# Tuning a nanobody against a bacterial ArsR-type protein

The target is a bacterial protein containing an ArsR-type helix-turn-helix domain, and the binder is a nanobody. Every structure and every effect on binding described here comes from computation, not experiment.

Target sequence: MTDKPLSADELVEALKALANPVRMQIVEWLRDQEGEFAEYEPIADRTEVGVCISHLKAKSGLAQSTVSSYMSTLERAGLVHSTRVGKWTHFKLDEERMKAVADAVSGR

Starting nanobody: QVQLVESGGGLVQPGGRLRLSCAASGFTFRNYVMQWYRQSPGTERELVAAIGLGGKYIDYGDSVKGRFTISRDNAKTTVYLEMNSLKPEDTATYYCSAASPHEEYWGRGTQVTVSS

Folding the sequences together gives this model.
């Protein structure tokens, strides 16, 4: 299966989403969610759905609305995907999308 | 066969209390988030309470916070709702729900009526 390169608009949107120290920190945590969130009991299976927004709030120390806004920005850019399990929303990093962004920036 | 069977509803005076139970079968109960929803005629179904797999993470609707308590017993495959300080506004059909990333199951509901 042949993947198409990111469009210029898609790349710019991804770079805008990453151009914030805290959103970049969240992405870094999601790359190693097992290690970074080990102290929080999973609400659902993290390997399938990622990290619950409640744990992102707890680890970041941010207000609920700020966490929600940041995760929306990352999701609109395709960098994370949300899954709802009951009332709780989880976010998982799209590692393929992250690689595509890195490749486009480096010229690969 | 999946079953969620609510019980414990009824008629109660304002200020009273009720305890709802939801007995579950036909699925691996400990792997599901459990929830209580309620609905009055002419309104949308609203979340009352939710409880995570291990029972540590709990959330309540704003209108019931401090008055209702959700709990679960994974050995008995049952979720409970302790309802205290009941108000006429709590009158509704109460539904038990079990949720996973792939599916959501619902009970038939039990009626709670708080009559002044």
């Amino acid at each position: 299966m042949t993947d198409k390169p990111l469009s210029a608009d898609e790349l710019v949107e991804a770079l805008k989403a990453l151009a914030n120290p805290v959103r970049m920190q969240i992405v870094e945590w999601l790359r190693d969610q097992e290690g970074e969130f080990a102290e929080y009991e999973p609400i659902a299976d993290r390997t399938e759905v990622g990290v619950c927004i409640s744990h992102l709030k707890a680890k970041s120390g941010l207000a609920q609305s700020t966490v929600s806004s940041y995760m929306s920005t990352l999701e609109r850019a395709g960098l994370v995907h949300s899954t709802r399990v009951g009332k709780w929303t989880h976010f998982k990093l799209d590692e393929e999308r992250m690689k595509a962004v890195a490749d486009a920036v480096s010229g690969r | 066969q999946v079953q969620l069977v609510e019980s414990g509803g009824g008629l109660v005076q304002p200020g009273g209390r009720l305890r709802l139970s939801c007995a579950a079968s036909g699925f691996t109960f400990r792997n599901y988030v459990m929830q209580w929803y309620r609905q009055s005629p002419g309104t949308e179904r609203e979340l009352v309470a939710a409880i995570g797999l291990g029972g540590k993470y709990i959330d309540y609707g704003d209108s019931v916070k401090g008055r209702f308590t959700i709990s679960r017993d994974n050995a008995k495959t049952t979720v409970y709702l302790e309802m205290n300080s009941l108000k006429p506004e709590d009158t509704a059909t109460y539904y038990c729900s079990a949720a996973s990333p792939h599916e959501e199951y619902w009970g038939r509901g039990t009626q709670v009526t708080v009559s002044s």

Residues are numbered sequentially along each chain, without an antibody numbering scheme.

In the starting design, the binder's Val33 and Gln35 (CDR1), Leu47 (framework), and Ala50 and Asp59 (CDR2) gather around the target's Val85 to Trp88, with Asp59 forming a salt bridge to Lys87. The binder's Leu53 and Tyr57 (CDR2) meet the target loop spanning Glu41 to Ala44, and Tyr57 also reaches the target's His55. In CDR3, Pro101 and His102 lie against a target helix at Glu48.

Each mutant is built on the running best and compared with it. Swaps always refer to binder residues.

## Q35Y

Q35Y, in CDR1, scores far below the starting design. Gln35 rests against the target's Gly86 and hydrogen-bonds to the backbone of Lys87. The mutant cannot be placed reliably, so its contacts are unknown, but a rigid ring probably fits poorly where a slender amide meets the target's main chain.

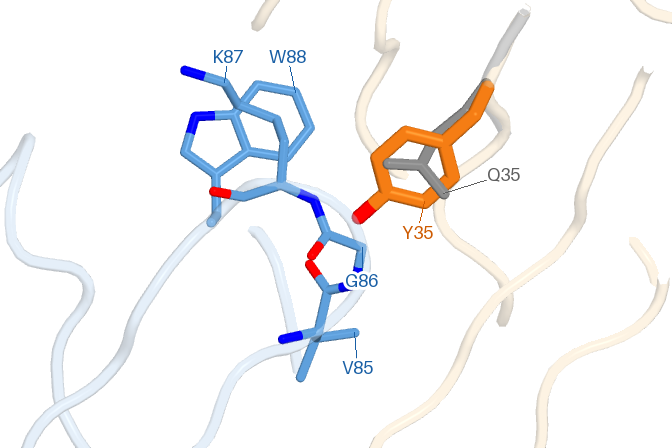
Q35Y overlaid on the earlier pose, with the old side chain in gray, the new one in orange, and the target's Val85 to Trp88 in blue. Dashes in these pictures mark polar contacts in a single prediction; a bond that most other predictions lack is treated as absent in the text.

## H102Y

With H102Y in CDR3, predicted affinity is about unchanged. His102 touches and hydrogen-bonds to the target's Glu48. Tyrosine keeps the contact without the bond, and the binder's Pro101 loses touch with Glu48. That particular hydrogen bond seems dispensable when another large side chain stays against the glutamate.

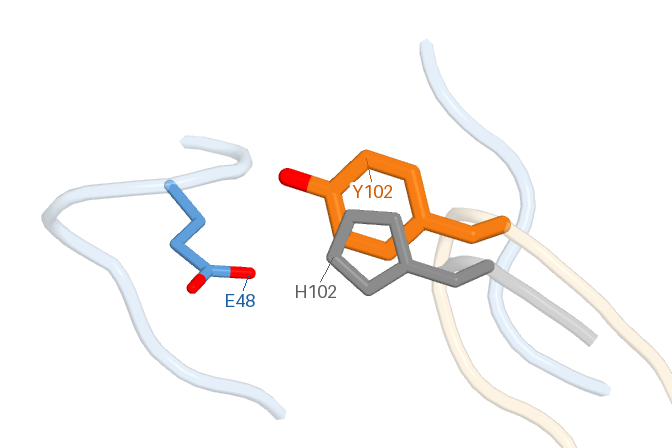
H102Y beside the target's Glu48.

## K56R

The CDR2 swap K56R scores level with the starting design. Lys56 only grazes the target's Glu41, while arginine lies more fully against it. Both are long and positive, and the extra contact brings no evident gain.

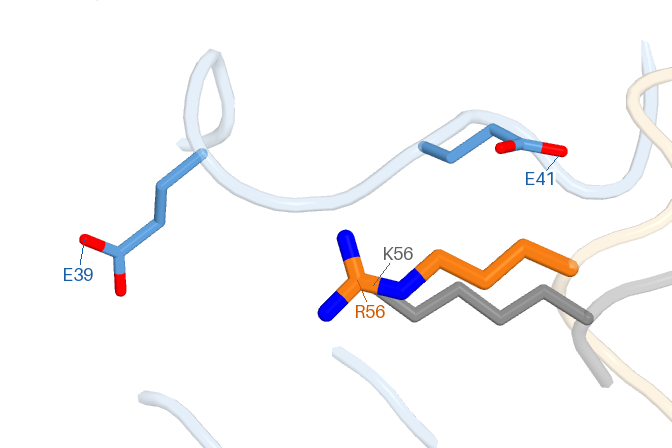
K56R with the target's Glu39 and Glu41.

## S100L

Predicted affinity is much lower with S100L in CDR3. Ser100 just brushes the target's Val85, and the leucine mutant has no dependable pose. A nearby hydrophobic residue does not guarantee room for another: leucine may crowd the interface or reshape CDR3.

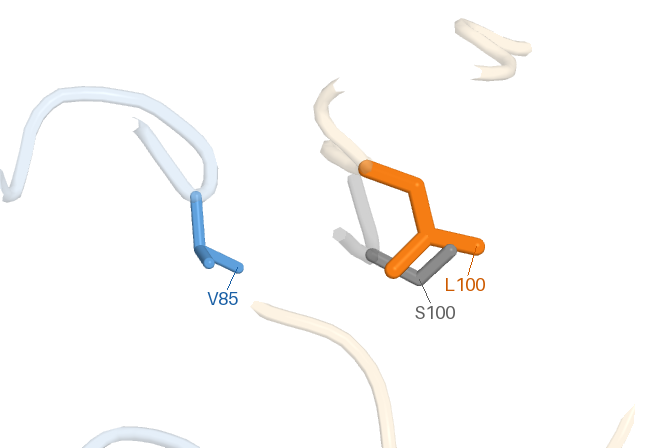
S100L overlaid on the earlier pose, near the target's Val85.

## G52W

G52W, in CDR2, scores below the starting design. Gly52 makes only glancing contact with the target's Ile43 and Trp88. With tryptophan, the model settles on no clear arrangement, suggesting that this space cannot take a bulky indole or that the loop needs glycine's flexibility.

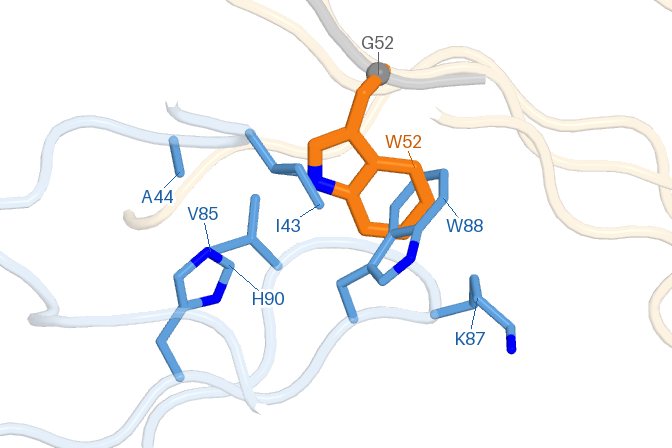
G52W overlaid on the earlier pose, among the target's Ile43, Ala44, Val85, Lys87, Trp88 and His90.

## A50F

A50F, also in CDR2, brings a large drop in predicted affinity. The methyl group of Ala50 sits against the target's Lys87 and Trp88. The mutant's placement is uncertain, plausibly because a phenyl ring holds apart surfaces that alanine lets meet.

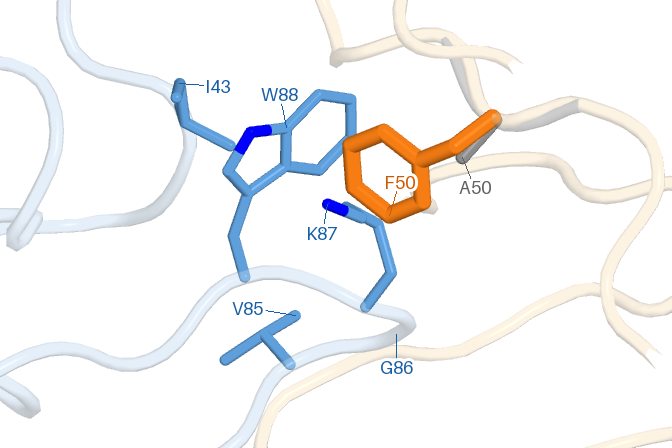
A50F overlaid on the earlier pose, with the target's Ile43 and Val85 to Trp88.

## V33F/Y57T

The double mutant V33F/Y57T scores far below the starting design. Val33 contacts the target's Val85 and Trp88, while Tyr57 covers Glu41, Ile43 and His55 and hydrogen-bonds to the histidine. No trustworthy pose emerges. Added bulk at 33, the lost ring at 57, or both could be responsible.

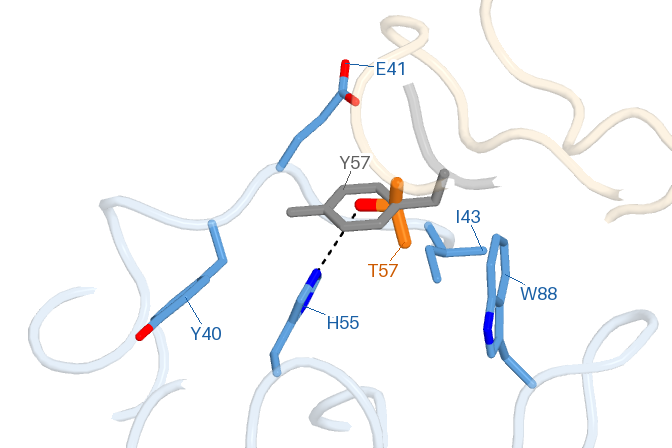
Y57T with the target's Tyr40, Glu41, Ile43, His55 and Trp88.

## L53K/Y57F

L53K/Y57F, both in CDR2, leaves predicted affinity about where it was. Leu53 lies against the target's Ile43 and Ala44. Lysine keeps the Ala44 contact and trades packing with Ile43 for a hydrogen bond between their backbones. Phe57 covers the same target residues as tyrosine but cannot hydrogen-bond to His55. The hydroxyl looks dispensable, although the swaps could be offsetting each other.

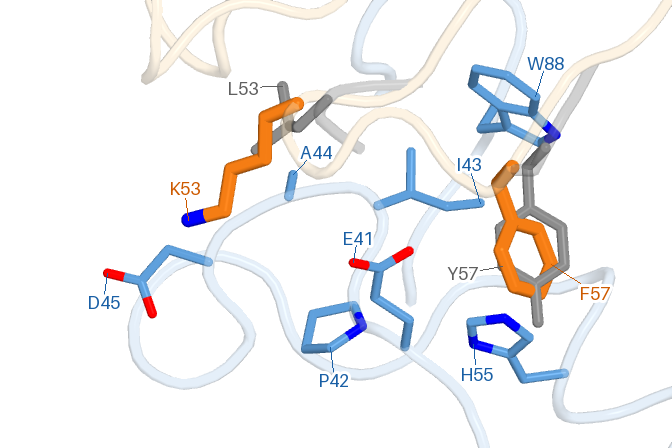
L53K/Y57F with the target's Glu41 to Asp45, His55 and Trp88.

## K56Q

K56Q scores about the same as the starting design. Like arginine, glutamine makes fuller contact with the target's Glu41 than lysine does. Since positive and neutral side chains fare alike, charge at 56 appears to matter little.

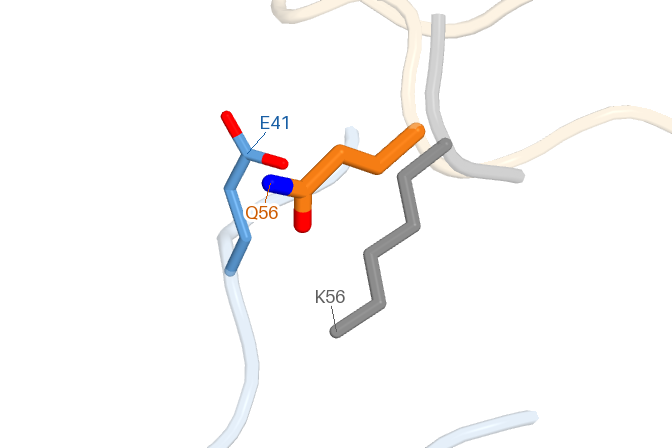
K56Q beside the target's Glu41.

## N31L/I58T

N31L/I58T scores above the starting design and becomes the running best. Position 31, in CDR1, has no persistent target contact before or after, and position 58, in CDR2, only skims the target's Trp88 either way.

The changes appear elsewhere: the binder's Val33 now reaches the target's Ile43, and the backbone of Gly55 hydrogen-bonds to the target's Glu41. The swaps may help the loops settle against the target, but neither can be credited alone.

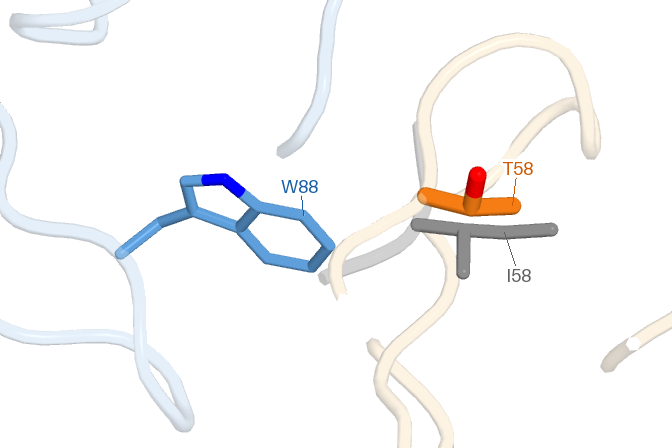
I58T near the target's Trp88.

## K56P

Predicted affinity is lower with K56P. In the running best, Lys56 lies against the target's Glu41 and hydrogen-bonds to it through its backbone. Proline, which has no backbone NH, retains only a faint contact. The new Val33 and Gly55 interactions vanish too. Given the earlier tolerance of arginine and glutamine, this position probably contributes mainly through its backbone.

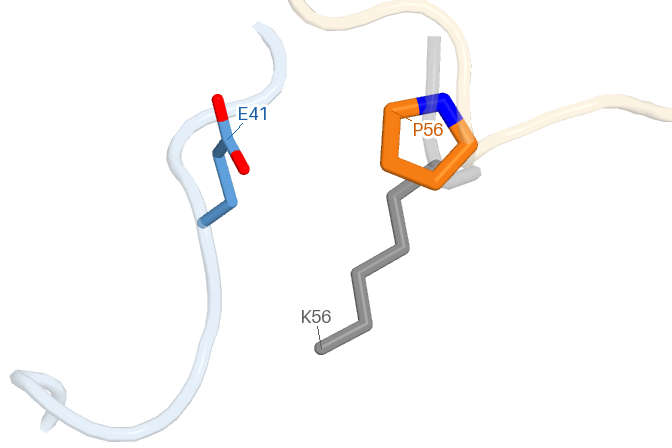
K56P beside the target's Glu41.

## H102R

H102R raises predicted affinity and joins N31L/I58T in the running best. Histidine's hydrogen bond and packing with the target's Glu48 give way to a salt bridge. Histidine is mostly uncharged at neutral pH, as is tyrosine, so arginine's full positive charge is a likely source of the gain.

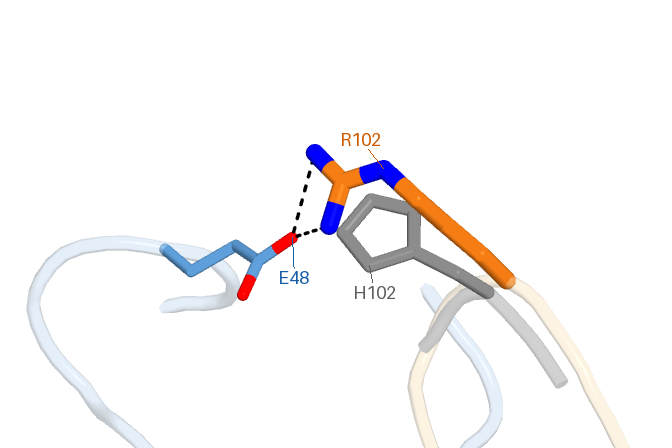
H102R with the target's Glu48.

## R102T

R102T scores below the running best, so arginine stays. The salt bridge to the target's Glu48 disappears, and threonine finds no lasting contact. It is neutral and apparently too short to reach the glutamate, which histidine, tyrosine and arginine all do.

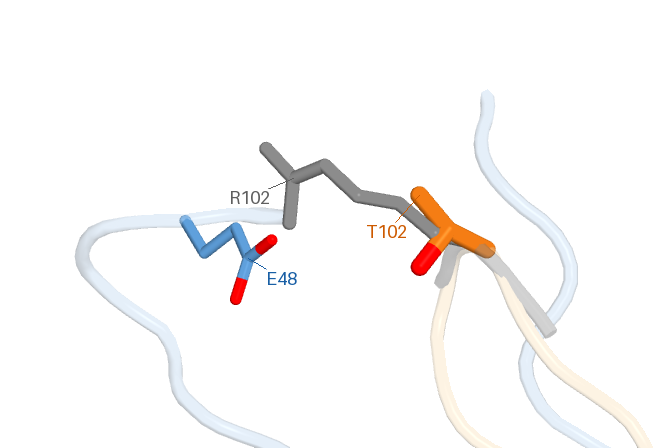
R102T near the target's Glu48.

## P101I

With P101I in CDR3, predicted affinity is far lower. Pro101 nestles among the target's Glu48, Val49 and Val85. Isoleucine keeps Val49 and picks up Thr83 but leaves Glu48 and Val85. A new hydrogen bond from the binder's Gly54 backbone to the target's Glu41 does not compensate. Proline's compact ring probably both fits this spot and holds CDR3 in shape.

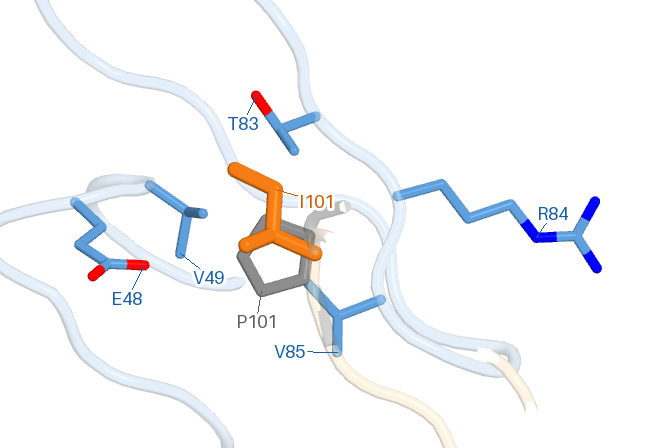
P101I with the target's Glu48, Val49 and Thr83 to Val85.

## Q35P

Q35P falls far below the running best. Proline cannot reproduce glutamine's hydrogen bond to the backbone of the target's Lys87, and it may distort the binder's own strand. The resulting pose is unreliable. With both tyrosine and proline scoring poorly, glutamine's reach and amide seem well matched to this site.

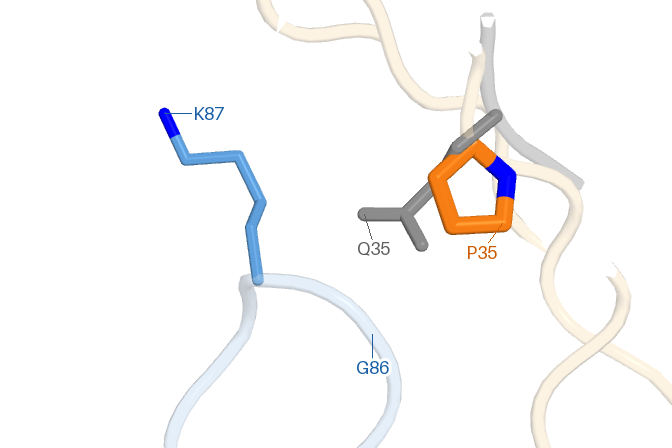
Q35P with the target's Gly86 and Lys87.

## L53I

L53I scores above the running best and is carried forward. At this stage, Leu53 contacts the target's Ile43 and Ala44 and shares a backbone-to-backbone hydrogen bond with Ile43. Isoleucine preserves all of this and adds contact with the target's Pro42. The isomers differ in where they branch, so the gain likely reflects a better shape for this loop.

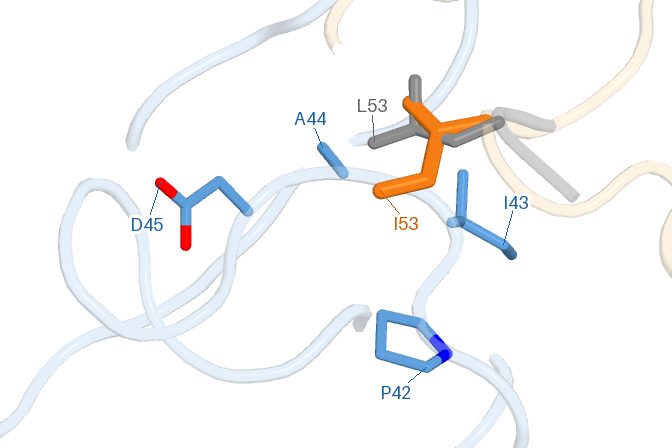
L53I along the target's Pro42 to Asp45.

## A50S

Predicted affinity is much lower with A50S. Serine touches the target's Lys87 and Trp88 just as alanine does, so the contacts alone do not explain the drop. Burying a hydroxyl without a good partner may be costly. Together with A50F, this suggests that the site needs a side chain both small and nonpolar.

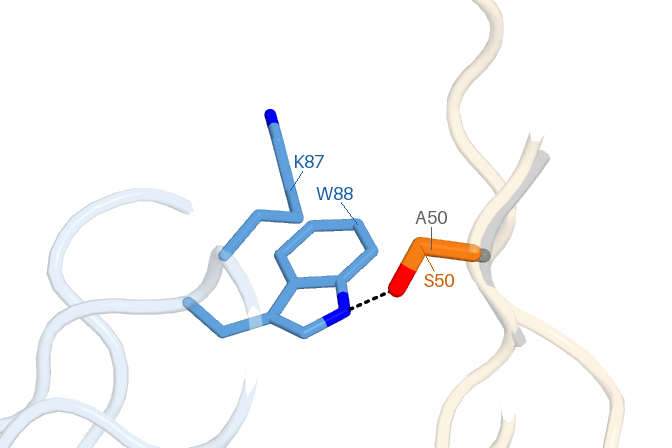
A50S against the target's Lys87 and Trp88.

## V33P

V33P, in CDR1, scores below the running best. Val33 touches the target's Ile43, Val85 and Trp88. Proline keeps Val85 and gains Ala44 but loses Ile43 and Trp88. The binder's Gln35 also loses its contact with Gly86 and its hydrogen bond to Lys87, suggesting that the disturbance spreads along the strand.

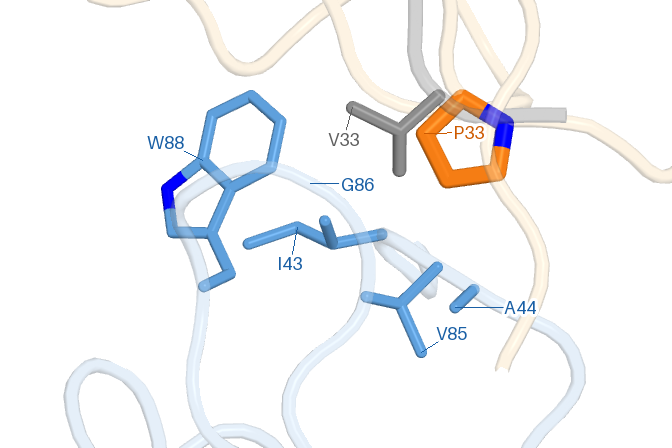
V33P with the target's Ile43, Ala44, Val85, Gly86 and Trp88.

## I51V

I51V, in CDR2, makes no real difference to predicted affinity and is not kept. Either side chain has only marginal contact with the target's Trp88. The binder's Ala99 loses contact with the target's Val85, at no evident cost.

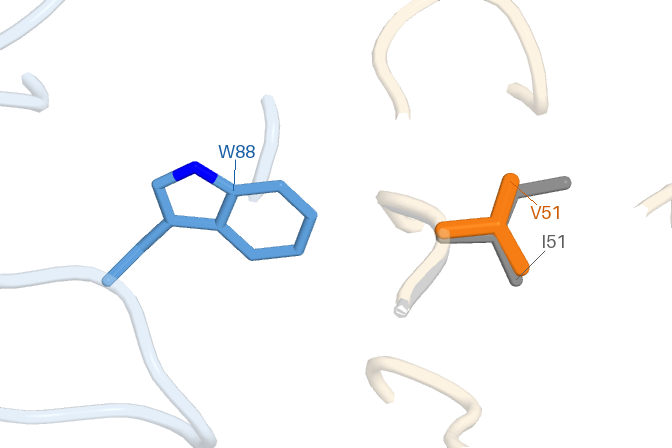
I51V near the target's Trp88.

## The best design

The best design carries N31L/L53I/I58T/H102R. It scores far above the starting design, and its interface is predicted with confidence.

Final nanobody: QVQLVESGGGLVQPGGRLRLSCAASGFTFRLYVMQWYRQSPGTERELVAAIGIGGKYTDYGDSVKGRFTISRDNAKTTVYLEMNSLKPEDTATYYCSAASPREEYWGRGTQVTVSS

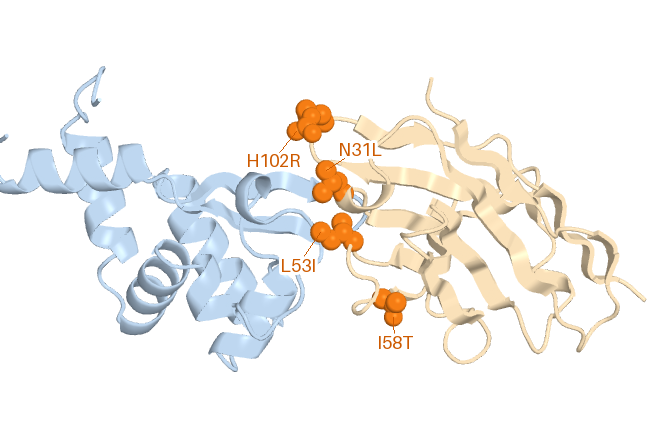
The final complex, with the target in pale blue, the binder in pale orange, and side chains that differ from the start as orange spheres.

## What this target wants

Around the target's Val85 to Trp88, the predictions favor a close fit: valine at binder position 33, glutamine at 35 to bond with the target's backbone, and a small, nonpolar alanine at 50. The binder's Leu47 and Asp59 flank the target's Lys87 here, though neither was varied.

Along the target's Glu41 to Ala44, they favor isoleucine at 53 and backbones at 55 and 56 that are free to hydrogen-bond to Glu41. An aromatic ring at 57 appears useful, and Leu31 with Thr58 seems to help indirectly, although these were only tested in paired swaps. At the target's Glu48 and Val49, the preference is for proline at 101 followed by a long, positive arginine at 102.

The predictions argue against bulky side chains at 35, 50, 52 and 100, a hydroxyl at 50, proline at 33, 35 or 56, and a short, neutral residue at 102.